# Reading a nanobody interface on a DUF982 protein

Our target is a DUF982 domain-containing protein from the Rhizobium/Agrobacterium group. The site combines a loop with neighbouring helices, offering aromatic, aliphatic and charged side chains.

Here is the target: MTEEDFCRRFITQIELLCSDGRKPFGLVPRWYAMVVASRYWRECGQDGMSPEECAIEDSAYWEDDRRP

And here is our starting nanobody: EVQLVESGGGLVQAGGSLRLSCAASGFSVGNATMGWYRQAPGKQRVVVASIVMYDKTHYANSVKGRFTISRDNAKNTVYLQMNSLKPEDTAVYYCARLDYSGGGWGLSWGQGTQVTVSS

Here is the predicted structure of the unmutated complex.
């Protein structure tokens, strides 16, 4: 799997996790995902984790800016 | 040693304007993901405005058209221009940076600056 394919799938999964309106740290989900994806390629991809598994793991540490 | 120092808060009448400054050290604001957040008394801290790479910006619906986030790379400072202020904008305003530490992503915060809007 290429970094490009990994990051595309990671970004898609972050957007899906946020489909209910959650925002990671109050940030636009796609922009947040684009900022962080390459680090997860280096760290999660080497361990054989899927992009989707990496995104789910990331979401466990979000400080959600609760919806109003 | 990352530091964020907010300034420019104060008391202002409704309809007035203020510009908040966030002076950064230990990193360059030009490529950073940063935001302004606010916390009204008894409420949770919420995002007001954010700026990411390539100067893409986003605003909370309650401040769209009134507030503008920007940055000055030469001064390593992020700004929040607040126009047409309302009593509902009364809060402590915080600058924050998205950073990676301890195996995860999180926000590094400044100390905050009080904005009080009187009617």
């Amino acid at each position: 799997m290429t970094e490009e394919d990994f990051c595309r799938r990671f970004i898609t999964q972050i957007e899906l996790l946020c489909s209910d309106g959650r925002k990671p740290f109050g940030l636009v989900p796609r922009w947040y995902a684009m900022v962080v994806a390459s680090r997860y390629w280096r760290e999660c991809g080497q361990d054989g984790m899927s992009p989707e598994e990496c995104a789910i793991e990331d979401s466990a540490y979000w400080e959600d800016d609760r919806r109003p | 040693e990352v530091q964020l120092v907010e300034s420019g808060g104060g008391l202002v009448q409704a309809g007035g304007s203020l510009r908040l400054s966030c002076a950064a050290s230990g990193f360059s604001v030009g490529n950073a993901t940063m935001g302004w957040y606010r916390q009204a008394p008894g409420k949770q801290r919420v995002v007001v405005a954010s700026i990411v790479m390539y100067d893409k910006t986003h605003y909370a619906n309650s401040v769209k058209g009134r507030f503008t986030i920007s940055r000055d790379n030469a001064k390593n400072t992020v700004y929040l221009q607040m126009n047409s202020l309302k009593p509902e904008d009364t809060a402590v305003y915080y600058c924050a940076r998205l950073d990676y530490s301890g195996g995860g992503w999180g926000l590094s915060w400044g100390q905050g600056t009080q904005v009080t809007v009187s009617s």

Every structure and outcome we discuss is computed, with no experiment behind it. Numbering runs sequentially along each chain, without an antibody scheme. Each candidate makes swaps in the best binder so far, the parent sequence, and is compared with it.

## H58D

We begin in CDR2, where His58 rests against the target's Val28. H58D on the target: probable improvement. Asp58 keeps that contact and adds a salt bridge to target Lys23, which plausibly outweighs binder Trp105 losing touch with target Phe25. We carry H58D forward.

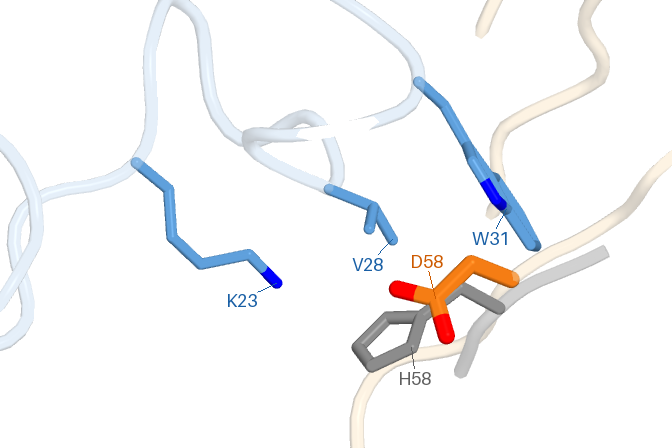
H58D, with the old side chain gray, the new one orange, and target Lys23, Val28 and Trp31 blue. In every panel, a dashed line is a polar contact in that particular model; the text goes by what most predictions agree on, which may be fewer bonds.

## L98N

Now to CDR3, where Leu98 lies against target Phe25 and Tyr32. The L98N variant is predicted to reduce affinity sharply. No reliable binding arrangement emerges, perhaps because a polar amide is a poor partner for these aromatic rings.

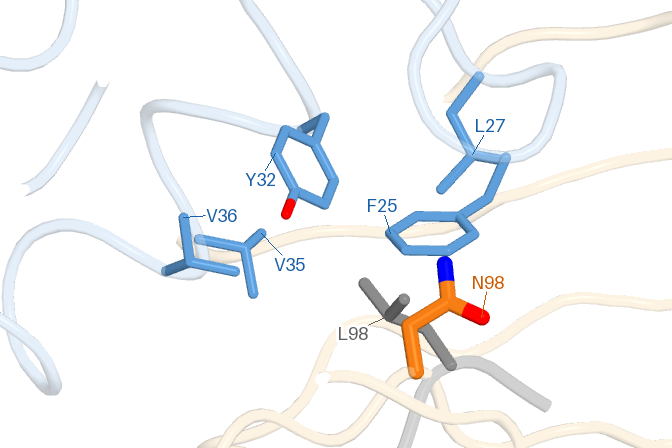
L98N beside target Phe25, Leu27 and Tyr32.

## L107G

Along the same loop, Leu107 touches target Phe25 and Asp65. L107G is likely a major setback. The binder cannot be placed with confidence; glycine presumably uncovers Phe25 and may also loosen CDR3.

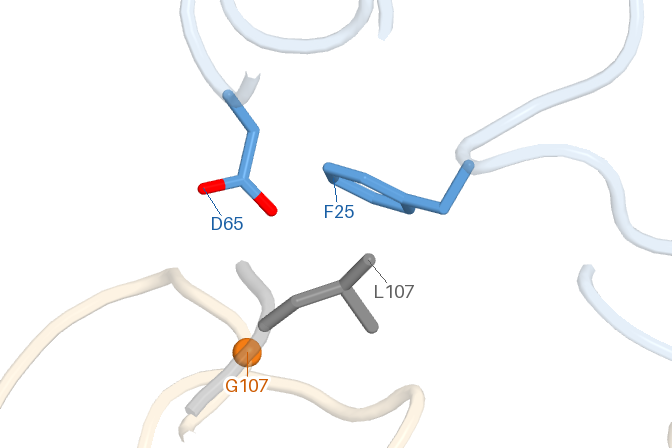
L107G laid onto the parent's pose, with target Phe25 and Asp65.

## D58S

Recall that our Asp58 pairs with target Lys23 and touches Val28. D58S on the target: probable impairment. Serine only grazes target Val28 and Trp31, and the missing salt bridge is the likely cost.

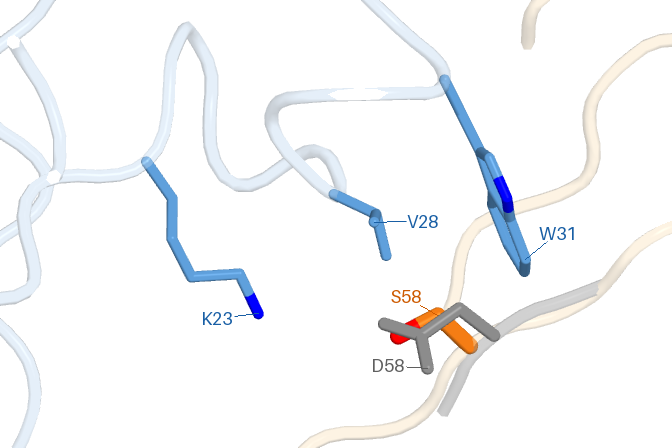
D58S near target Lys23, Val28 and Trp31.

## T33V

In CDR1, Thr33 sits against target Leu27, and valine trades its hydroxyl for a methyl. In the complex, T33V is predicted to be affinity-neutral. Val33 reaches both Leu27 and Val35 on the target, but the extra contact apparently buys little. We keep threonine.

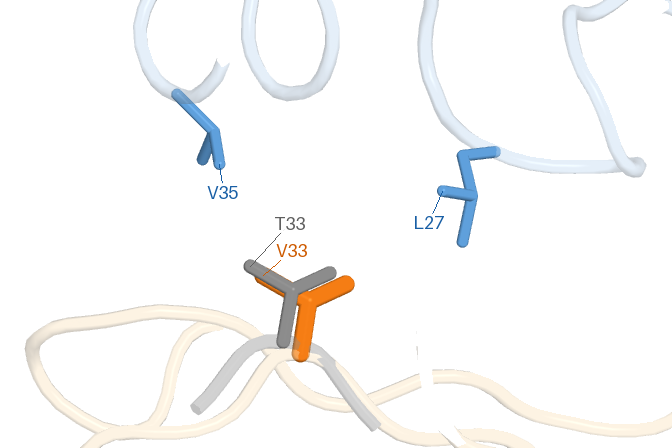
T33V with target Leu27 and Val35.

## T57M+D58V

This candidate changes CDR2 neighbours: Thr57, which brushes target Trp31, and Asp58, the partner of target Lys23 and Val28. T57M+D58V is likely a large setback. Met57 finds no lasting contact, Val58 merely skims target Val28 and Trp31, and binder Met53 leaves target Val35. Losing the salt bridge probably contributes, though we cannot separate the swaps.

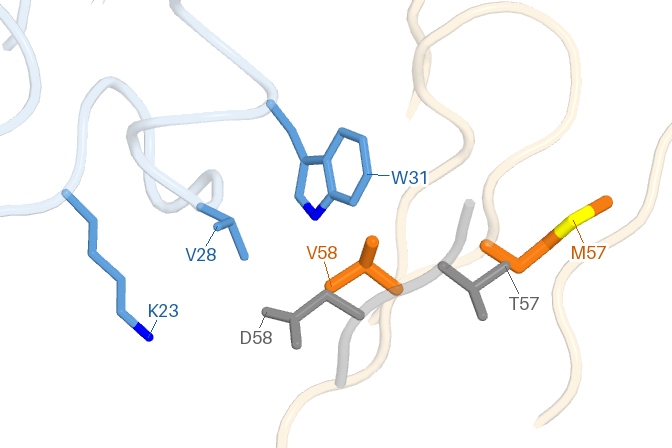
T57M+D58V with target Lys23, Val28 and Trp31.

## Y100R+L107F

In CDR3, Tyr100 lies against target Arg39 and hydrogen-bonds to Glu43, while our Leu107 meets target Phe25 and Asp65. Y100R+L107F on the target: probable severe impairment. We get no dependable pose. Arginine might repel target Arg39, or phenylalanine might fit badly; either could be responsible.

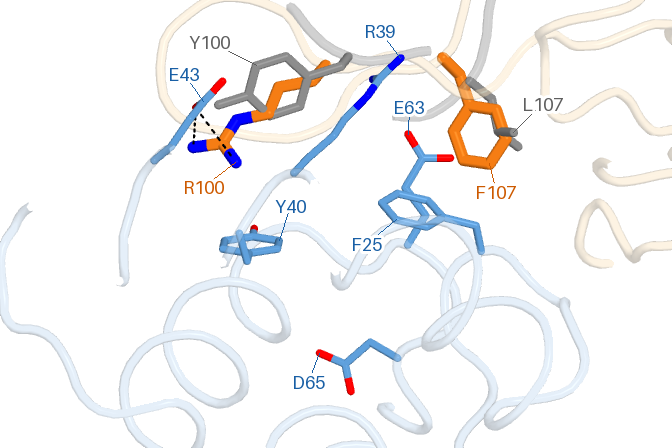
Y100R+L107F with target Phe25, Arg39, Glu43 and Asp65.

## L107W

What if Leu107, beside target Phe25 and Asp65, becomes tryptophan? We expect L107W to reduce affinity. Trp107 hydrogen-bonds to the target's Phe25 backbone and touches Phe25 and Leu27, while binder Trp105 regains Phe25. These added contacts don't explain the decline.

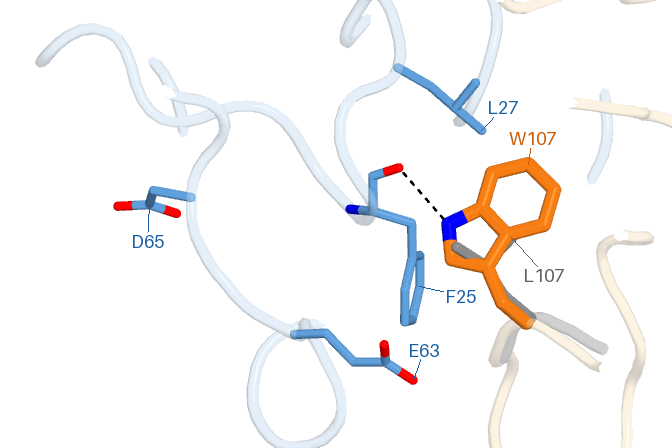
L107W among target Phe25, Leu27, Glu63 and Asp65.

## D58F

Next, a ring replaces Asp58, which contacts target Lys23 and Val28. D58F is likely a setback. Phe58 leans on target Val28 and Trp31, and binder Met53 also reaches that tryptophan, yet hydrophobic contact seems unable to repay the lost charge pair.

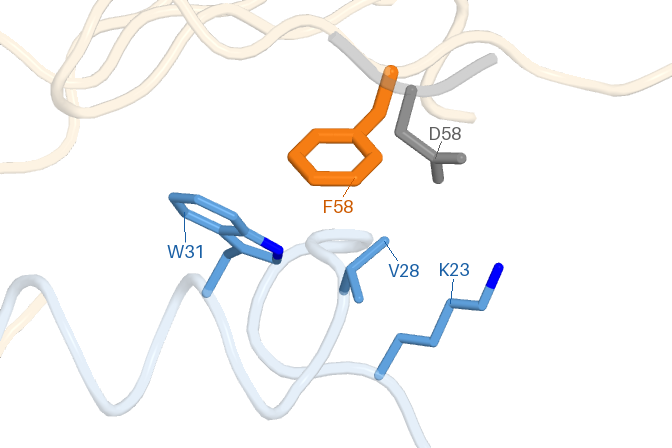
D58F beside target Lys23, Val28 and Trp31.

## L98F+L107R

Both of these binder leucines touch target Phe25, with Leu98 also meeting target Tyr32, and Leu107 target Asp65. L98F+L107R on the target: probable heavy impairment. Phe98 spreads across more hydrophobic surface and Arg107 forms a salt bridge with target Glu63. But the binder shifts, separating its Tyr100 from target Glu43 and its Met53 from target Val35. Local gains may come at the expense of overall fit.

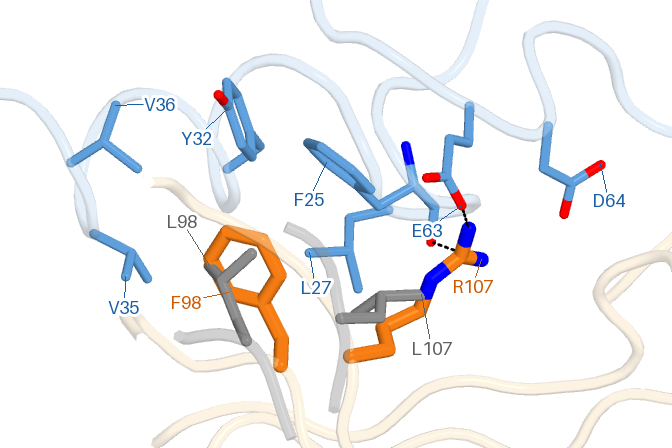
L98F+L107R with target Phe25, Tyr32, Val35 and Glu63.

## D58Q+L107R

Here we replace Asp58, next to target Lys23 and Val28, and Leu107, next to target Phe25 and Asp65. The D58Q+L107R variant is computed to lower affinity greatly. Gln58 hydrogen-bonds to the target backbone at Gly26 and Val28, and Arg107 pairs with target Glu63 and Asp65. Polar groups must shed water to make such bonds, which may leave too little gain to replace the Lys23 bridge and the leucine.

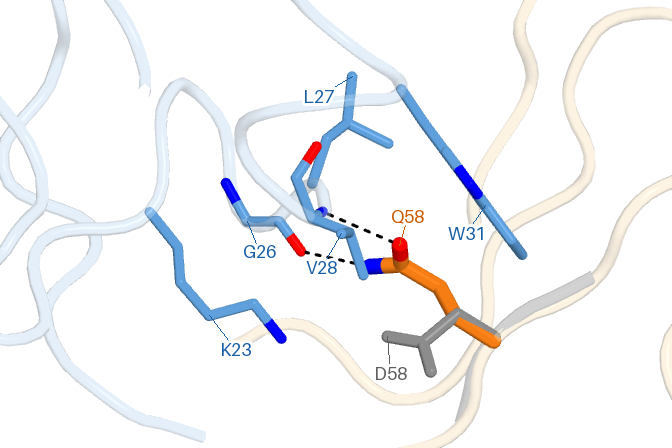
D58Q with target Lys23, Gly26, Leu27 and Val28.

## M53F

Back in CDR2, Met53 rests on the target's helical Met34 and Val35. M53F is likely an improvement. Phe53 keeps both and adds target Trp31, suggesting that a broad ring suits this patch. Elsewhere, the binder's Gly103 backbone gains a hydrogen bond to target Tyr61, while its Tyr100 stops packing against target Glu43. M53F joins H58D in the parent sequence.

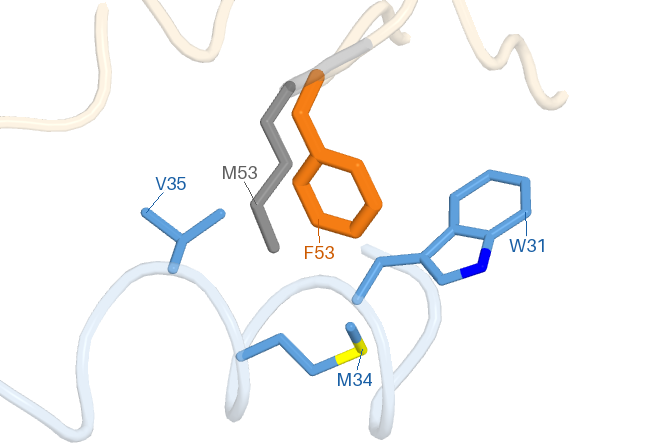
M53F against target Trp31, Met34 and Val35.

## F53I

Now isoleucine replaces that ring over target Trp31, Met34 and Val35. F53I on the target: probable impairment. Ile53 hardly reaches the latter two, and the bond to target Tyr61 disappears. This position seems to need reach as well as hydrophobicity.

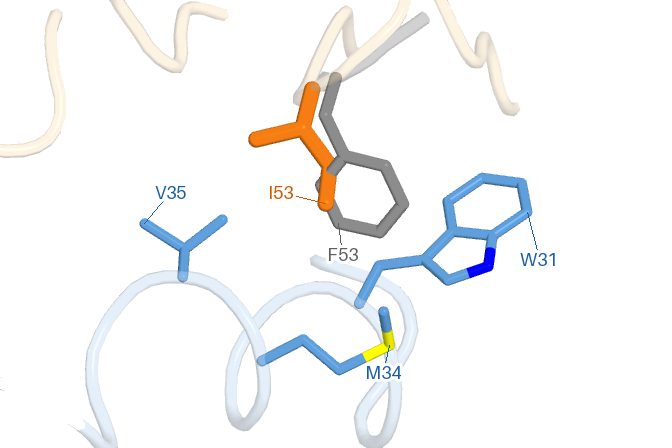
F53I with target Trp31, Met34 and Val35.

## W105Y

CDR3's Trp105 lies across target Val36, Arg39 and Tyr40. For the complex, W105Y is modelled as affinity-neutral. Tyr105 retains those contacts, adds target Phe25 and hydrogen-bonds to Arg39, while binder Tyr100 again packs against target Glu43. Perhaps these gains just offset the smaller ring. The parent sequence stays.

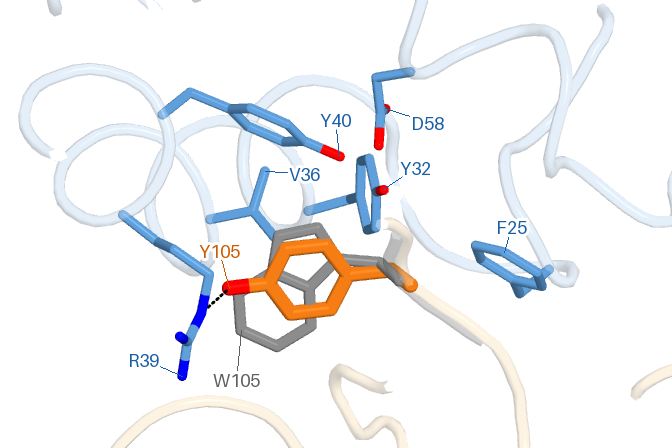
W105Y among target Phe25, Val36, Arg39 and Tyr40.

## Y100E

In the current parent, Tyr100 leans on target Arg39. Y100E is likely a wash. Glu100 still touches that arginine, without a salt bridge. The binder's backbone gains a hydrogen bond from Gly104 to target Arg39 and loses the one to target Tyr61, possibly an even trade. We keep tyrosine.

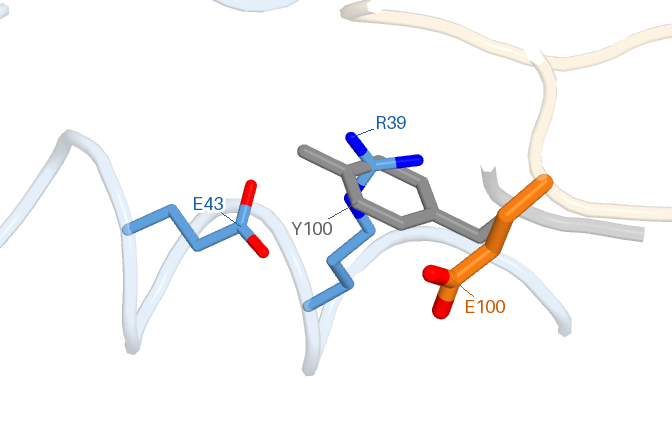
Y100E near target Arg39 and Glu43.

## G104P

Gly104 in CDR3 makes glancing contact with target Tyr61. G104P on the target: probable wash. Proline settles against that ring, but binder Gly103 loses its hydrogen bond to it, so the effects may cancel. Glycine stays.

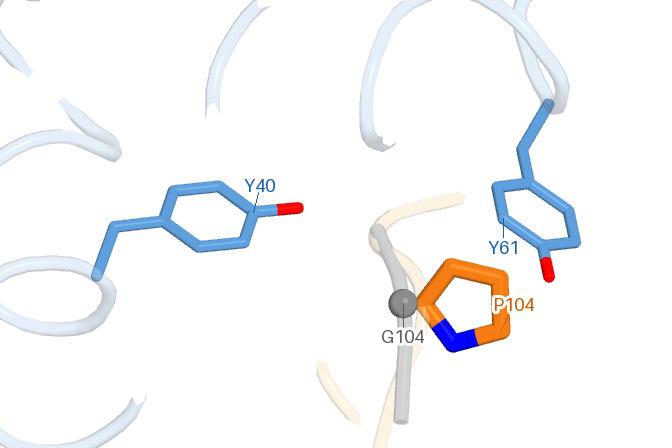
G104P with target Tyr40 and Tyr61.

## S50T+W105Y

Ser50 in CDR2 just brushes target Leu27, and our Trp105 covers target Val36, Arg39 and Tyr40. The S50T+W105Y variant is predicted to enhance affinity. Thr50 now presses on target Leu27, Tyr105 again adds target Phe25 and the Arg39 hydrogen bond, and binder Tyr100 regains its packing with target Glu43. Since W105Y alone looks neutral, threonine's extra methyl probably matters, by itself or together with the tyrosine. We carry both forward.

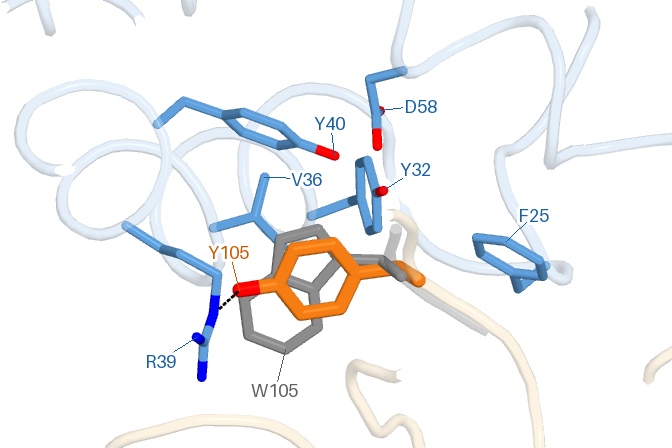
W105Y with target Phe25, Tyr32, Val36, Arg39 and Tyr40.

## T33W+G102Y

This candidate enlarges CDR1's Thr33, against target Leu27, and CDR3's Gly102, which skims target Tyr61. T33W+G102Y is likely a major setback. No trustworthy pose emerges; crowding is plausible, but we cannot say from which ring.

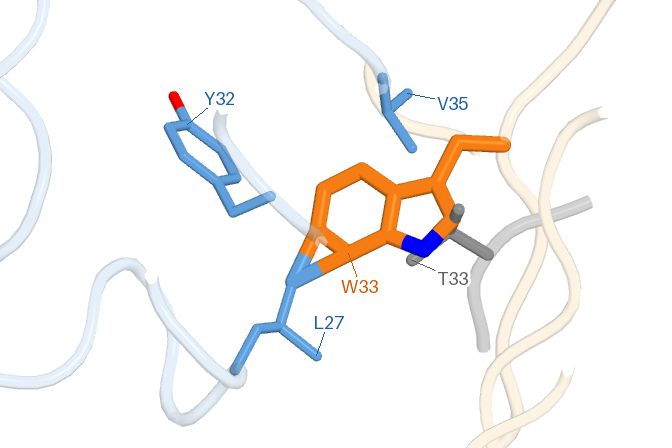
T33W beside target Leu27, Tyr32 and Val35.

## S50T+M53F+H58D+W105Y

These four swaps give our best design, predicted to bind far better than the start.

Here is its sequence: EVQLVESGGGLVQAGGSLRLSCAASGFSVGNATMGWYRQAPGKQRVVVATIVFYDKTDYANSVKGRFTISRDNAKNTVYLQMNSLKPEDTAVYYCARLDYSGGGYGLSWGQGTQVTVSS

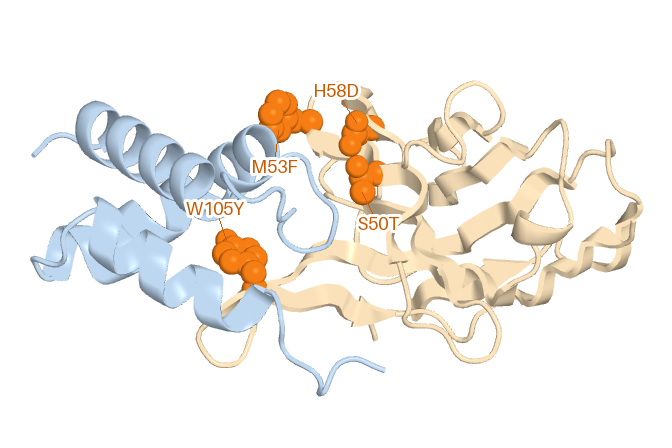
The final complex, target pale blue and binder pale orange, with side chains changed from the start as orange spheres.

So what does this target want? At its loop, the predictions favor binder Asp58 opposite target Lys23, with serine and phenylalanine both falling short. They favor leucines at binder positions 98 and 107 around target Phe25, and compact side chains at 33 and 50 against target Leu27. The framework helps too, with binder Tyr37 hydrogen-bonding to the target's Phe25 backbone.

On the helices, they favor binder Phe53 across target Trp31, Met34 and Val35, and an aromatic at 105 over target Val36, Arg39 and Tyr40, best as tyrosine alongside Thr50. Binder position 100 tolerates glutamate, and 104 proline.

The predictions argue against giving up the Lys23 salt bridge, replacing either leucine, shortening residue 53, or enlarging 33 and 102 together. And they remind us that a candidate can gain contacts and still fare worse.